Student: The target is an HPr domain-containing protein from Enterocloster: MRTRRNAMQYLEIYFKNMEEMVDFVRRANTVEADVDLQFGHILVDAKSIQGVLAMGCGCHAKAVVHSQDPEDLERLKAKA

The starting nanobody, numbered sequentially along its chain, is: QVQLQESGGGSVQAGGSLTLSCAASGYTSSIILVGWFRQAPGKENEGVAAIFTSDDGTTYADSVKGRFTISRDNAKDTVYLRMNSLKPEDTAIYYCASVRRLPGGLIGPFYWGQGTQVTVSS

The two are predicted to dock like this:
């Protein structure tokens, strides 16, 4: 069975503050698949704490998860 | 565990300046980020500024840009927050926090200091 390179999952996120951004990066680092964050037209590595925090909080982003495993998406969602 | 000690808090009149210090000890070579946070009565905790140990890059909350400066000692064990043009709304308990890289390349949780009070009167 061939894994398709363009098979992706998406998660819309609002980062209220810096703590939420860092917490997201921590969660992304538990996911084996590549994860990117899209801030408007800018794409950053979601596993890079410096890259993500450079974008600033108080903003919307879209996580791009490079897998079809639902558990990867679940690991990125904020815990209640 | 990383240990953080804040200092430099106090009372000042609006328009004044203060400099906060955050001295770190324990596992300091693995720290990747040091930040300042604040909490005013009845408000949520707000990230104010952060500095990255890799290149001393900085980021600031919009509410403090142009007034506050975060910097790091050459010894890299102390981080400062220079606060200028202080306003009554800057009144809060200010906390230093750090994040370190854990074994296996994982990113650890925030480790927090105990806080220092800043009071700005009109």
């Amino acid at each position: 069975m061939r894994t398709r390179r363009n098979a992706m999952q998406y998660l819309e996120i609002y980062f209220k503050n810096m703590e939420e951004m860092v917490d997201f990066v921590r969660r992304a680092n538990t996911v084996e698949a590549d994860v990117d964050l899209q801030f408007g037209h800018i794409l950053v590595d979601a596993k890079s704490i410096q890259g993500v925090l450079a974008m600033g909080c108080g903003c919307h982003a879209k996580a791009v998860v490079h897998s079809q495993d639902p558990e990867d998406l679940e690991r990125l969602k904020a815990k209640a | 565990q990383v240990q953080l000690q804040e200092s430099g808090g106090g009372s000042v009149q609006a328009g004044g300046s203060l400099t906060l210090s955050c001295a770190a000890s324990g596992y300091t070579s693995s720290i990747i980020l040091v930040g300042w946070f604040r909490q005013a009565p009845g408000k949520e905790n707000e990230g104010v500024a952060a500095i990255f140990t890799s290149d001393d890059g900085t980021t600031y909350a919009d509410s403090v840009k142009g007034r506050f400066t975060i910097s790091r000692d050459n010894a890299k064990d102390t981080v400062y927050l220079r606060m200028n043009s202080l306003k009554p709304e800057d009144t809060a308990i200010y906390y230093c926090a750090s994040v370190r890289r854990l074994p296996g390349g994982l990113i650890g949780p925030f480790y927090w200091g105990q806080g220092t009070q800043v009071t700005v009167s009109s």

Tutor: Every structure and binding outcome here is computed from models of the complex, not measured.

Student: The binder's Ser54, in CDR2, only grazes the target's Gln50. Ser54 to Phe: good idea or bad idea for binding?

Tutor: Bad idea; predicted binding drops sharply. The model no longer places the binder reliably, perhaps because a bulky ring cannot fit at this edge.

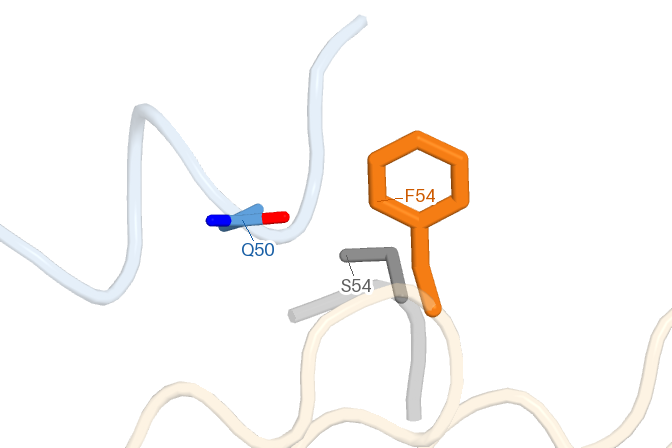
Ser54 to Phe beside the target's Gln50, with the old side chain gray, the new one orange and target residues blue. These views use one predicted model apiece and draw its polar contacts as dashes; a bond that most other predictions lack is treated as absent in the text.

Student: The binder's Phe110, in CDR3, rests against the target's Glu19 and Val22. Is Phe110 to Tyr enhancing, neutral or detrimental?

Tutor: Strongly detrimental, by prediction, with no dependable binding arrangement. The added hydroxyl may be unwelcome in a snug, greasy spot against that helix.

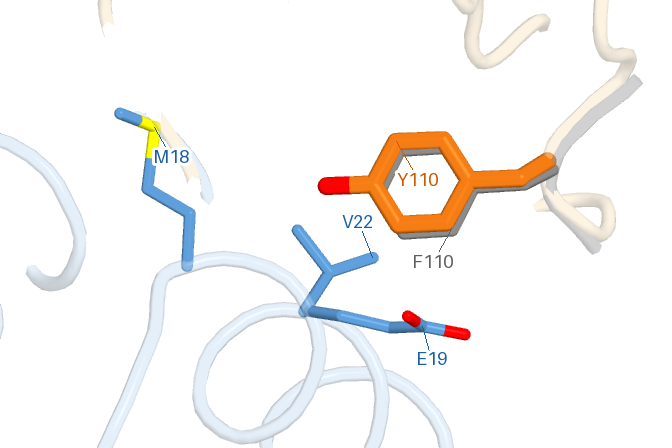
Phe110 to Tyr, with the target's Met18, Glu19 and Val22.

Student: Back to Ser54 and its light touch on the target's Gln50. Would Ser54 to Asn make a stronger or weaker candidate?

Tutor: Neither; it seems equivalent in the models. Asn hydrogen-bonds to Gln50, but that bond may only replace one to water. The starting design stays.

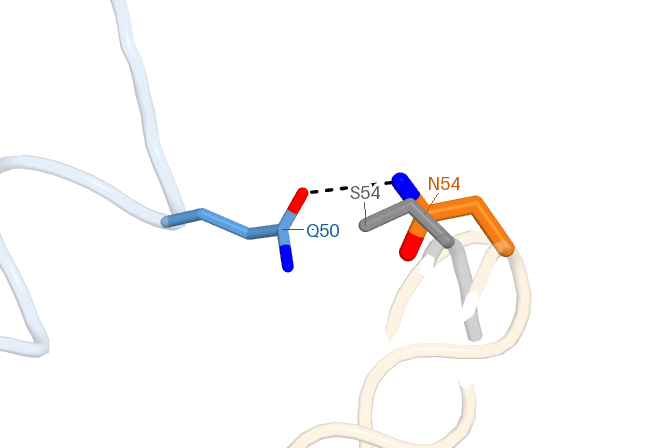
Ser54 to Asn, near the target's Gln50.

Student: Next door, the binder's Asp55 hydrogen-bonds to the target's Gln50. How would you characterise Asp55 to Asn?

Tutor: Improved predicted binding. The hydrogen bond persists, so the contacts alone don't explain it. Possibly a neutral amide is easier to strip of water than a carboxylate. This becomes the best design so far, and Asn55 carries forward.

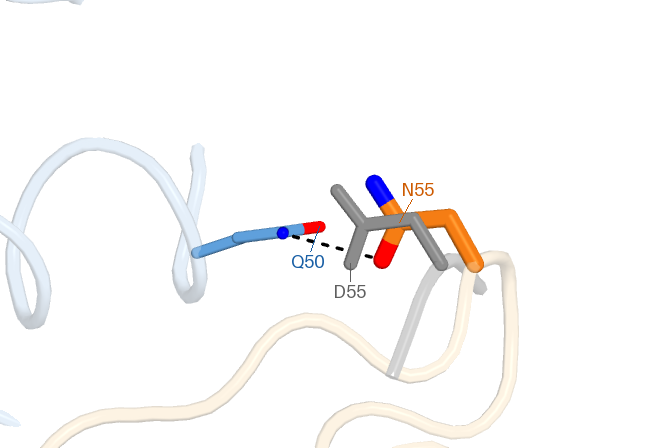
Asp55 to Asn, with the target's Gln50.

Student: In CDR1, Ile32 leans on the target's Ile49. Is the Ile32 to Val candidate predicted to bind more strongly?

Tutor: No, it appears to bind more weakly. Val still reaches Ile49, but the binder's Leu33 loses Ile49 and its Ile107 loses the target's Asn29. Trimming a methyl group may let the neighbouring packing shift.

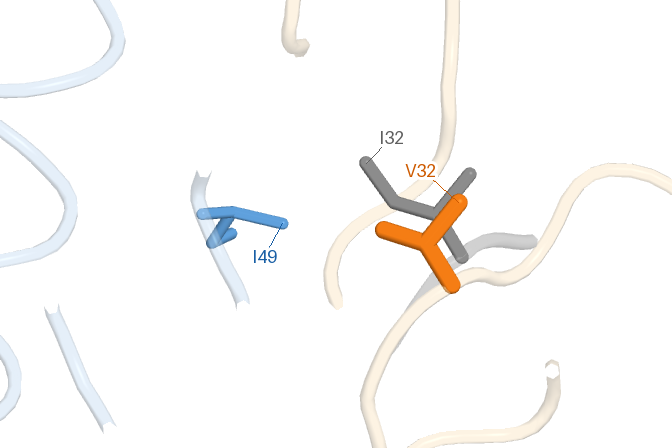
Ile32 to Val, against the target's Ile49.

Student: That CDR3 residue, Ile107, lies against the target's Arg26 and Asn29, and its backbone hydrogen-bonds to Arg26. Ile107 to Gln: good idea or bad?

Tutor: Bad idea; modelled affinity falls steeply. Gln hydrogen-bonds to the backbone of the target's Val22 and touches Val25 and Arg26. However, the binder's backbone bonds to Arg26 from positions 107 and 108 vanish, as does Ile32's contact with Ile49. The new polar contact probably pulls the loop out of place.

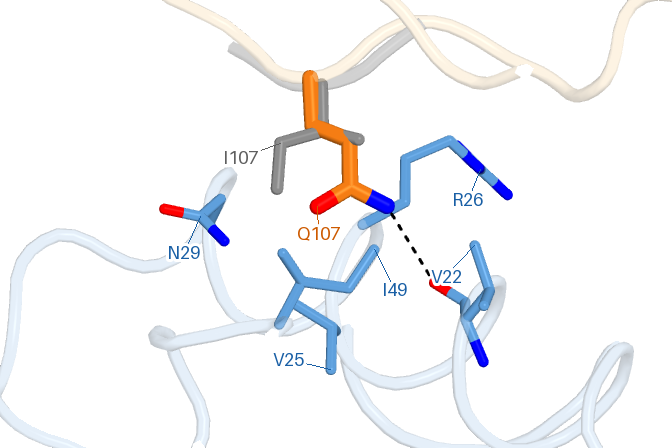
Ile107 to Gln, among the target's Val22, Val25, Arg26, Asn29 and Ile49.

Student: Gly57, in CDR2, just brushes the target's Gln50. How would you classify Gly57 to Asn?

Tutor: Detrimental, the models suggest. Asn makes the same faint contact, so the reason isn't evident. The loop may prefer glycine's flexibility.

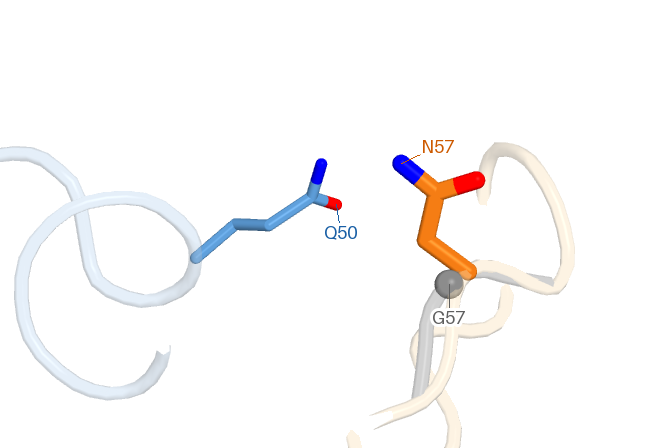
Gly57 to Asn, near the target's Gln50.

Student: Now Ser54 to Tyr with Pro109 to Glu. The serine skims the target's Gln50, and the CDR3 proline sits against Arg26. Stronger or weaker?

Tutor: Much weaker, it seems, with no trustworthy modelled complex. Glu might have paired with Arg26, but it sacrifices proline's rigidity, while Tyr resembles the Phe that fared poorly at 54. Either change could be responsible.

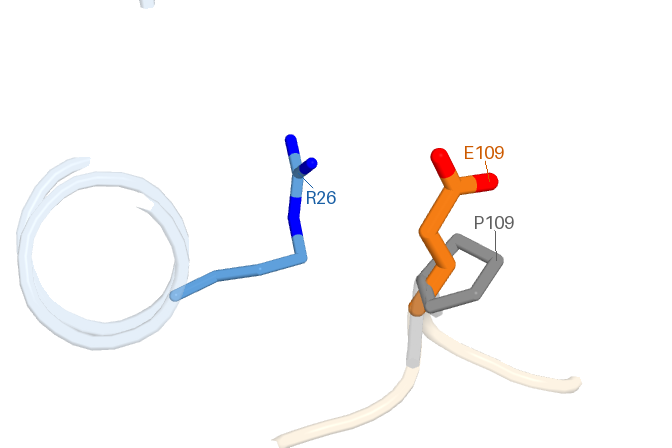
Pro109 to Glu, one of the paired changes, with the target's Arg26.

Student: Gly105, in CDR3, has only a glancing contact with the target's Asn29. What is the outcome of Gly105 to Thr?

Tutor: Essentially unchanged predicted binding. Thr hardly meets Asn29 either, suggesting a peripheral position with room to spare. The change isn't kept.

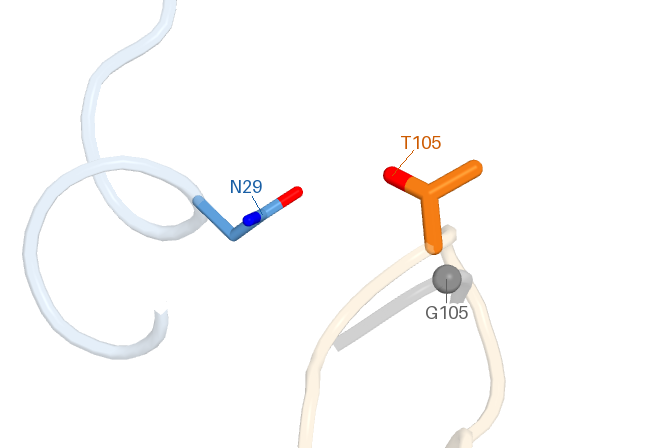
Gly105 to Thr, near the target's Asn29.

Student: Phe52, in CDR2, nestles against the target's Ile49, Gln50 and Leu53. Is Phe52 to Ala predicted to bind more strongly?

Tutor: No, it appears far weaker, and the binder's position becomes uncertain. A methyl group presumably cannot cover the hydrophobic patch that the ring did.

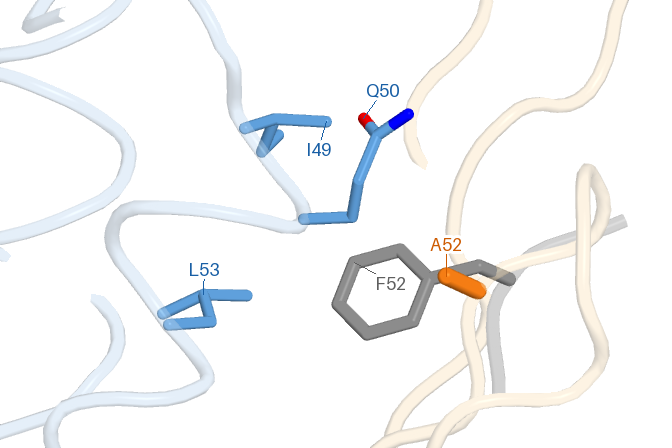
Phe52 to Ala, facing the target's Ile49, Gln50 and Leu53.

Student: Gly57 is at the fringe of the target's Gln50, and Gly108, in CDR3, bonds to Arg26 through its backbone. Gly57 to Ser with Gly108 to Ala: good idea or bad?

Tutor: Bad idea; computed binding drops a long way. Ser stays marginal, and Ala loses the hydrogen bond, scarcely reaching Arg26. A methyl may disturb the CDR3 turn, though the two effects can't be separated.

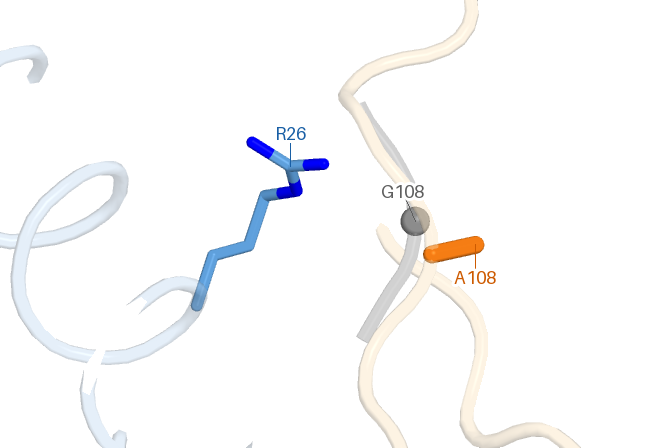
Gly108 to Ala, one of the paired changes, with the target's Arg26.

Student: Phe52 covers the target's Ile49, Gln50 and Leu53, and Phe110 meets Glu19 and Val22. How would you classify Phe52 to Trp with Phe110 to Gly?

Tutor: Severely detrimental in the prediction, which settles on no convincing arrangement. Gly removes a hydrophobic side chain and Trp may crowd its patch, but neither is tested alone.

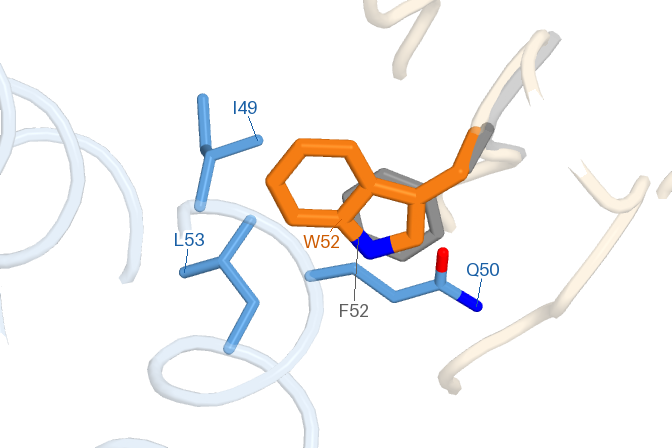
Phe52 to Trp, with the variant laid onto the earlier design's pose beside the target's Ile49, Gln50 and Leu53.

Student: Thr59, in CDR2, lightly touches the target's Met18 and Leu53. Would Thr59 to Val be stronger or weaker?

Tutor: Stronger, the models suggest. Val keeps those light contacts and also brushes Ala54, while the binder's Trp112 now meets the target's Glu19. Swapping a hydroxyl for a methyl probably suits these nonpolar neighbours. With Asn55 and Val59, this is the best design so far.

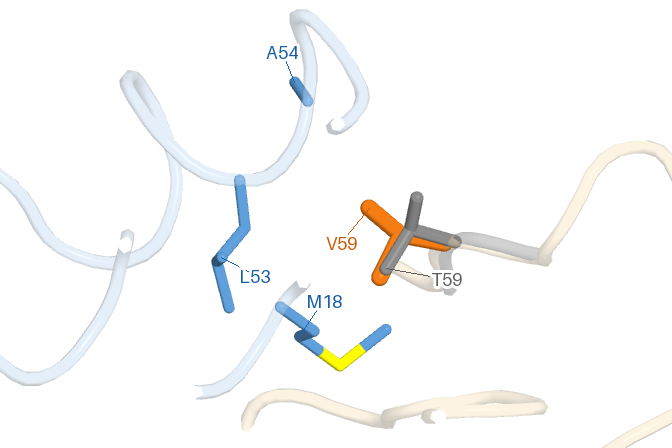
Thr59 to Val, near the target's Met18, Leu53 and Ala54.

Student: Again Phe110, which rests on the target's Glu19 and Val22. How would you characterise Phe110 to Asn?

Tutor: Greatly impaired predicted binding, without a credible docked structure. A short polar amide is likely a poor partner for Val22 and the carbon stretch of Glu19.

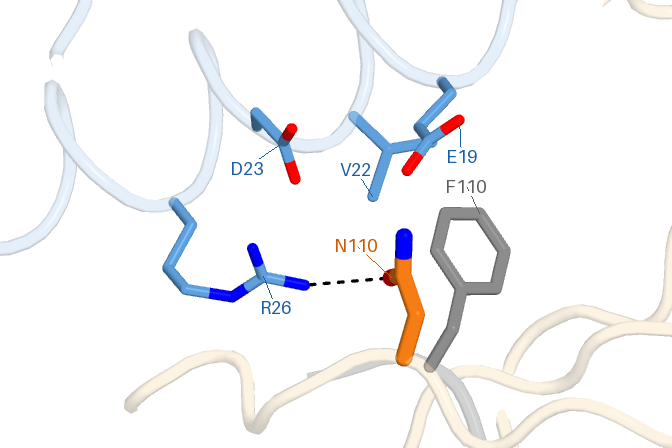
Phe110 to Asn, with the target's Glu19, Val22, Asp23 and Arg26.

Student: Take Gly57 to Met with Gly108 to Ala, where the first glycine grazes the target's Gln50 and the second bonds to Arg26. Is that predicted to bind more strongly?

Tutor: No, it appears much weaker. Met lies against Gln50 and Ala keeps the backbone bond. The binder's Glu44 gains packing with the target's Lys16, and its Leu33 with Leu53, but both Ile32 and Leu33 leave Ile49. That shift may be costly. Both candidates with Ala108 also change Gly57, so blame remains uncertain.

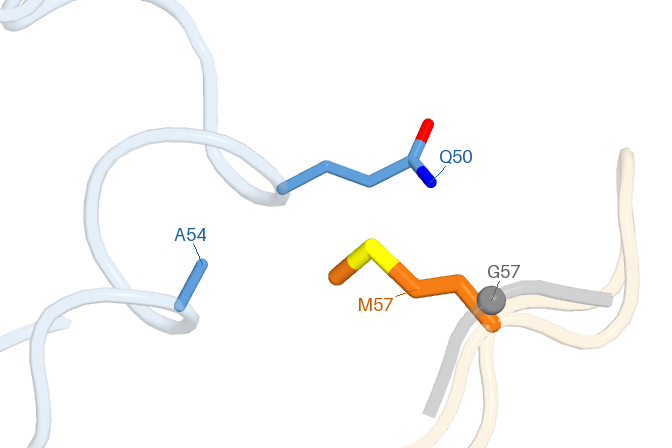
Gly57 to Met, one of the paired changes, with the target's Gln50 and Ala54.

Student: Ile107 has its backbone bond to the target's Arg26 and packs against Arg26 and Asn29. Ile107 to Tyr: good idea or bad?

Tutor: Bad idea; expected affinity drops heavily. Tyr keeps the bond but packs against Val25 and Ile49 instead. The binder's Ser54 gains a hydrogen bond to Gln50 and its Leu106 meets Asn29, yet Leu33 loses Ile49. The large ring may displace a better fit.

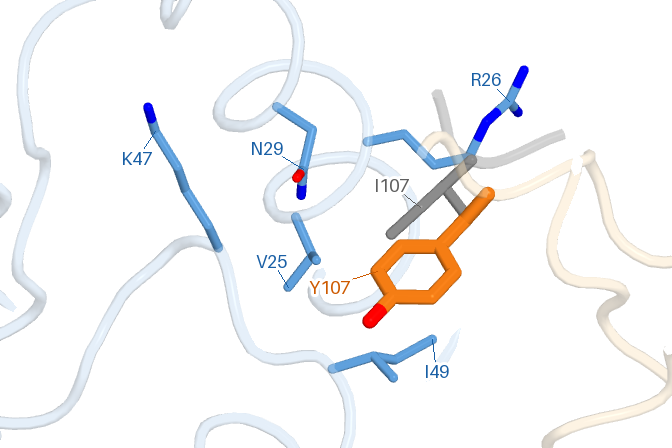
Ile107 to Tyr, among the target's Val25, Arg26, Asn29, Lys47 and Ile49.

Student: From those same contacts with Arg26 and Asn29, is Ile107 to Ala enhancing, neutral or detrimental?

Tutor: Highly detrimental, as modelled, leaving the binder's placement unresolved. Since smaller, larger and polar replacements all suffer, isoleucine's particular shape probably matters.

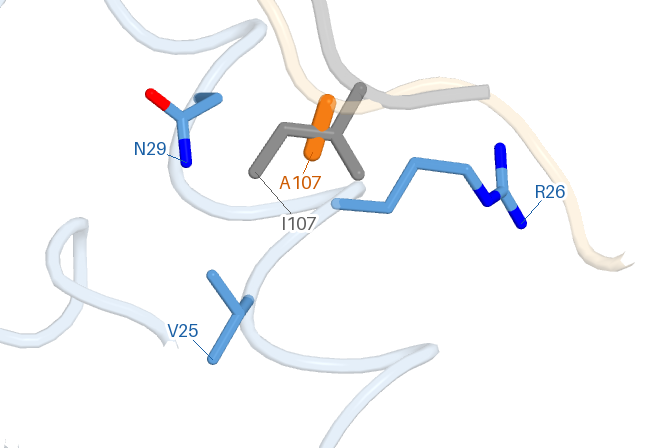
Ile107 to Ala, beside the target's Val25, Arg26 and Asn29.

Student: Ala50, in CDR2, hardly reaches the target's Met18 in the best design so far, and Phe110 sits on Glu19 and Val22. Would Ala50 to Val with Phe110 to Leu be stronger or weaker?

Tutor: Stronger, by prediction, and both changes are kept. Val presses against Met18 and Leu retains Glu19 and Val22, although the binder's Ile32 loses Ile49 and its Trp112 loses Glu19. Val may fill a gap while Leu preserves the nonpolar contact, but neither can be credited alone.

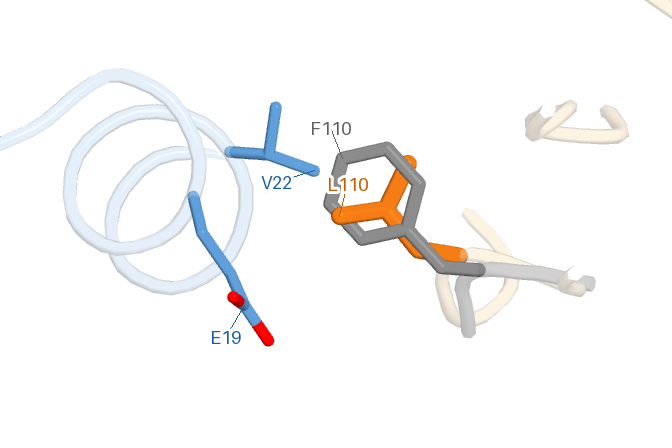
Phe110 to Leu, one of the paired changes, against the target's Glu19 and Val22.

Student: Which design is best overall?

Tutor: That one, combining Ala50 to Val, Asp55 to Asn, Thr59 to Val and Phe110 to Leu. Its interface is confidently modelled, and it is predicted to bind far better than the start: QVQLQESGGGSVQAGGSLTLSCAASGYTSSIILVGWFRQAPGKENEGVAVIFTSNDGTVYADSVKGRFTISRDNAKDTVYLRMNSLKPEDTAIYYCASVRRLPGGLIGPLYWGQGTQVTVSS

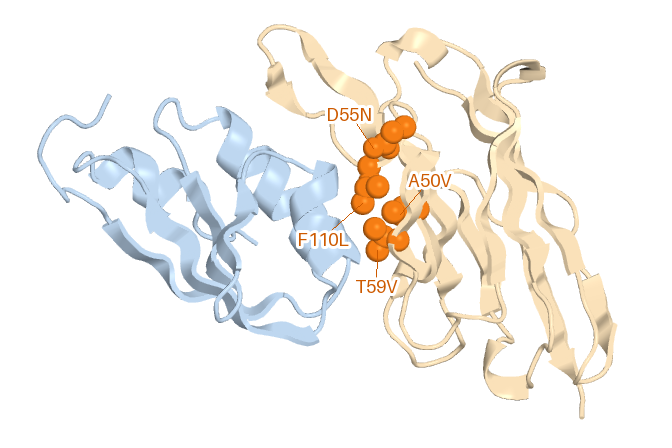
The final complex, with the target pale blue, the binder pale orange and side chains that differ from the start as orange spheres.

Student: So what does this target want from a binder?

Tutor: The predictions favor closely fitted hydrophobic side chains on its helices. The binder's Phe52 covers the target's Ile49, Gln50 and Leu53, with Leu33 on Ile49 and Val59 on Leu53 and Ala54. Val50 and the framework's Phe37 meet the target's Met18. Position 110 suits Leu or Phe against Glu19 and Val22.

They also favor keeping the CDR3 run of Ile107, Gly108 and Pro109, which holds the target's Arg26 through packing and backbone hydrogen bonds, with Leu106 on Thr30. The other polar anchors are a neutral Asn55 bonded to the target's Gln50 and the framework's Glu44 in a salt bridge with Lys16.

They argue against aromatic rings at binder position 54, polar groups at 110, shrinking Ile32 or Phe52, and replacing Ile107. Gly57 and Gly108 are safest left alone, though the evidence for 108 comes only from paired changes. A new contact counts for little in these models when existing ones are lost to make it.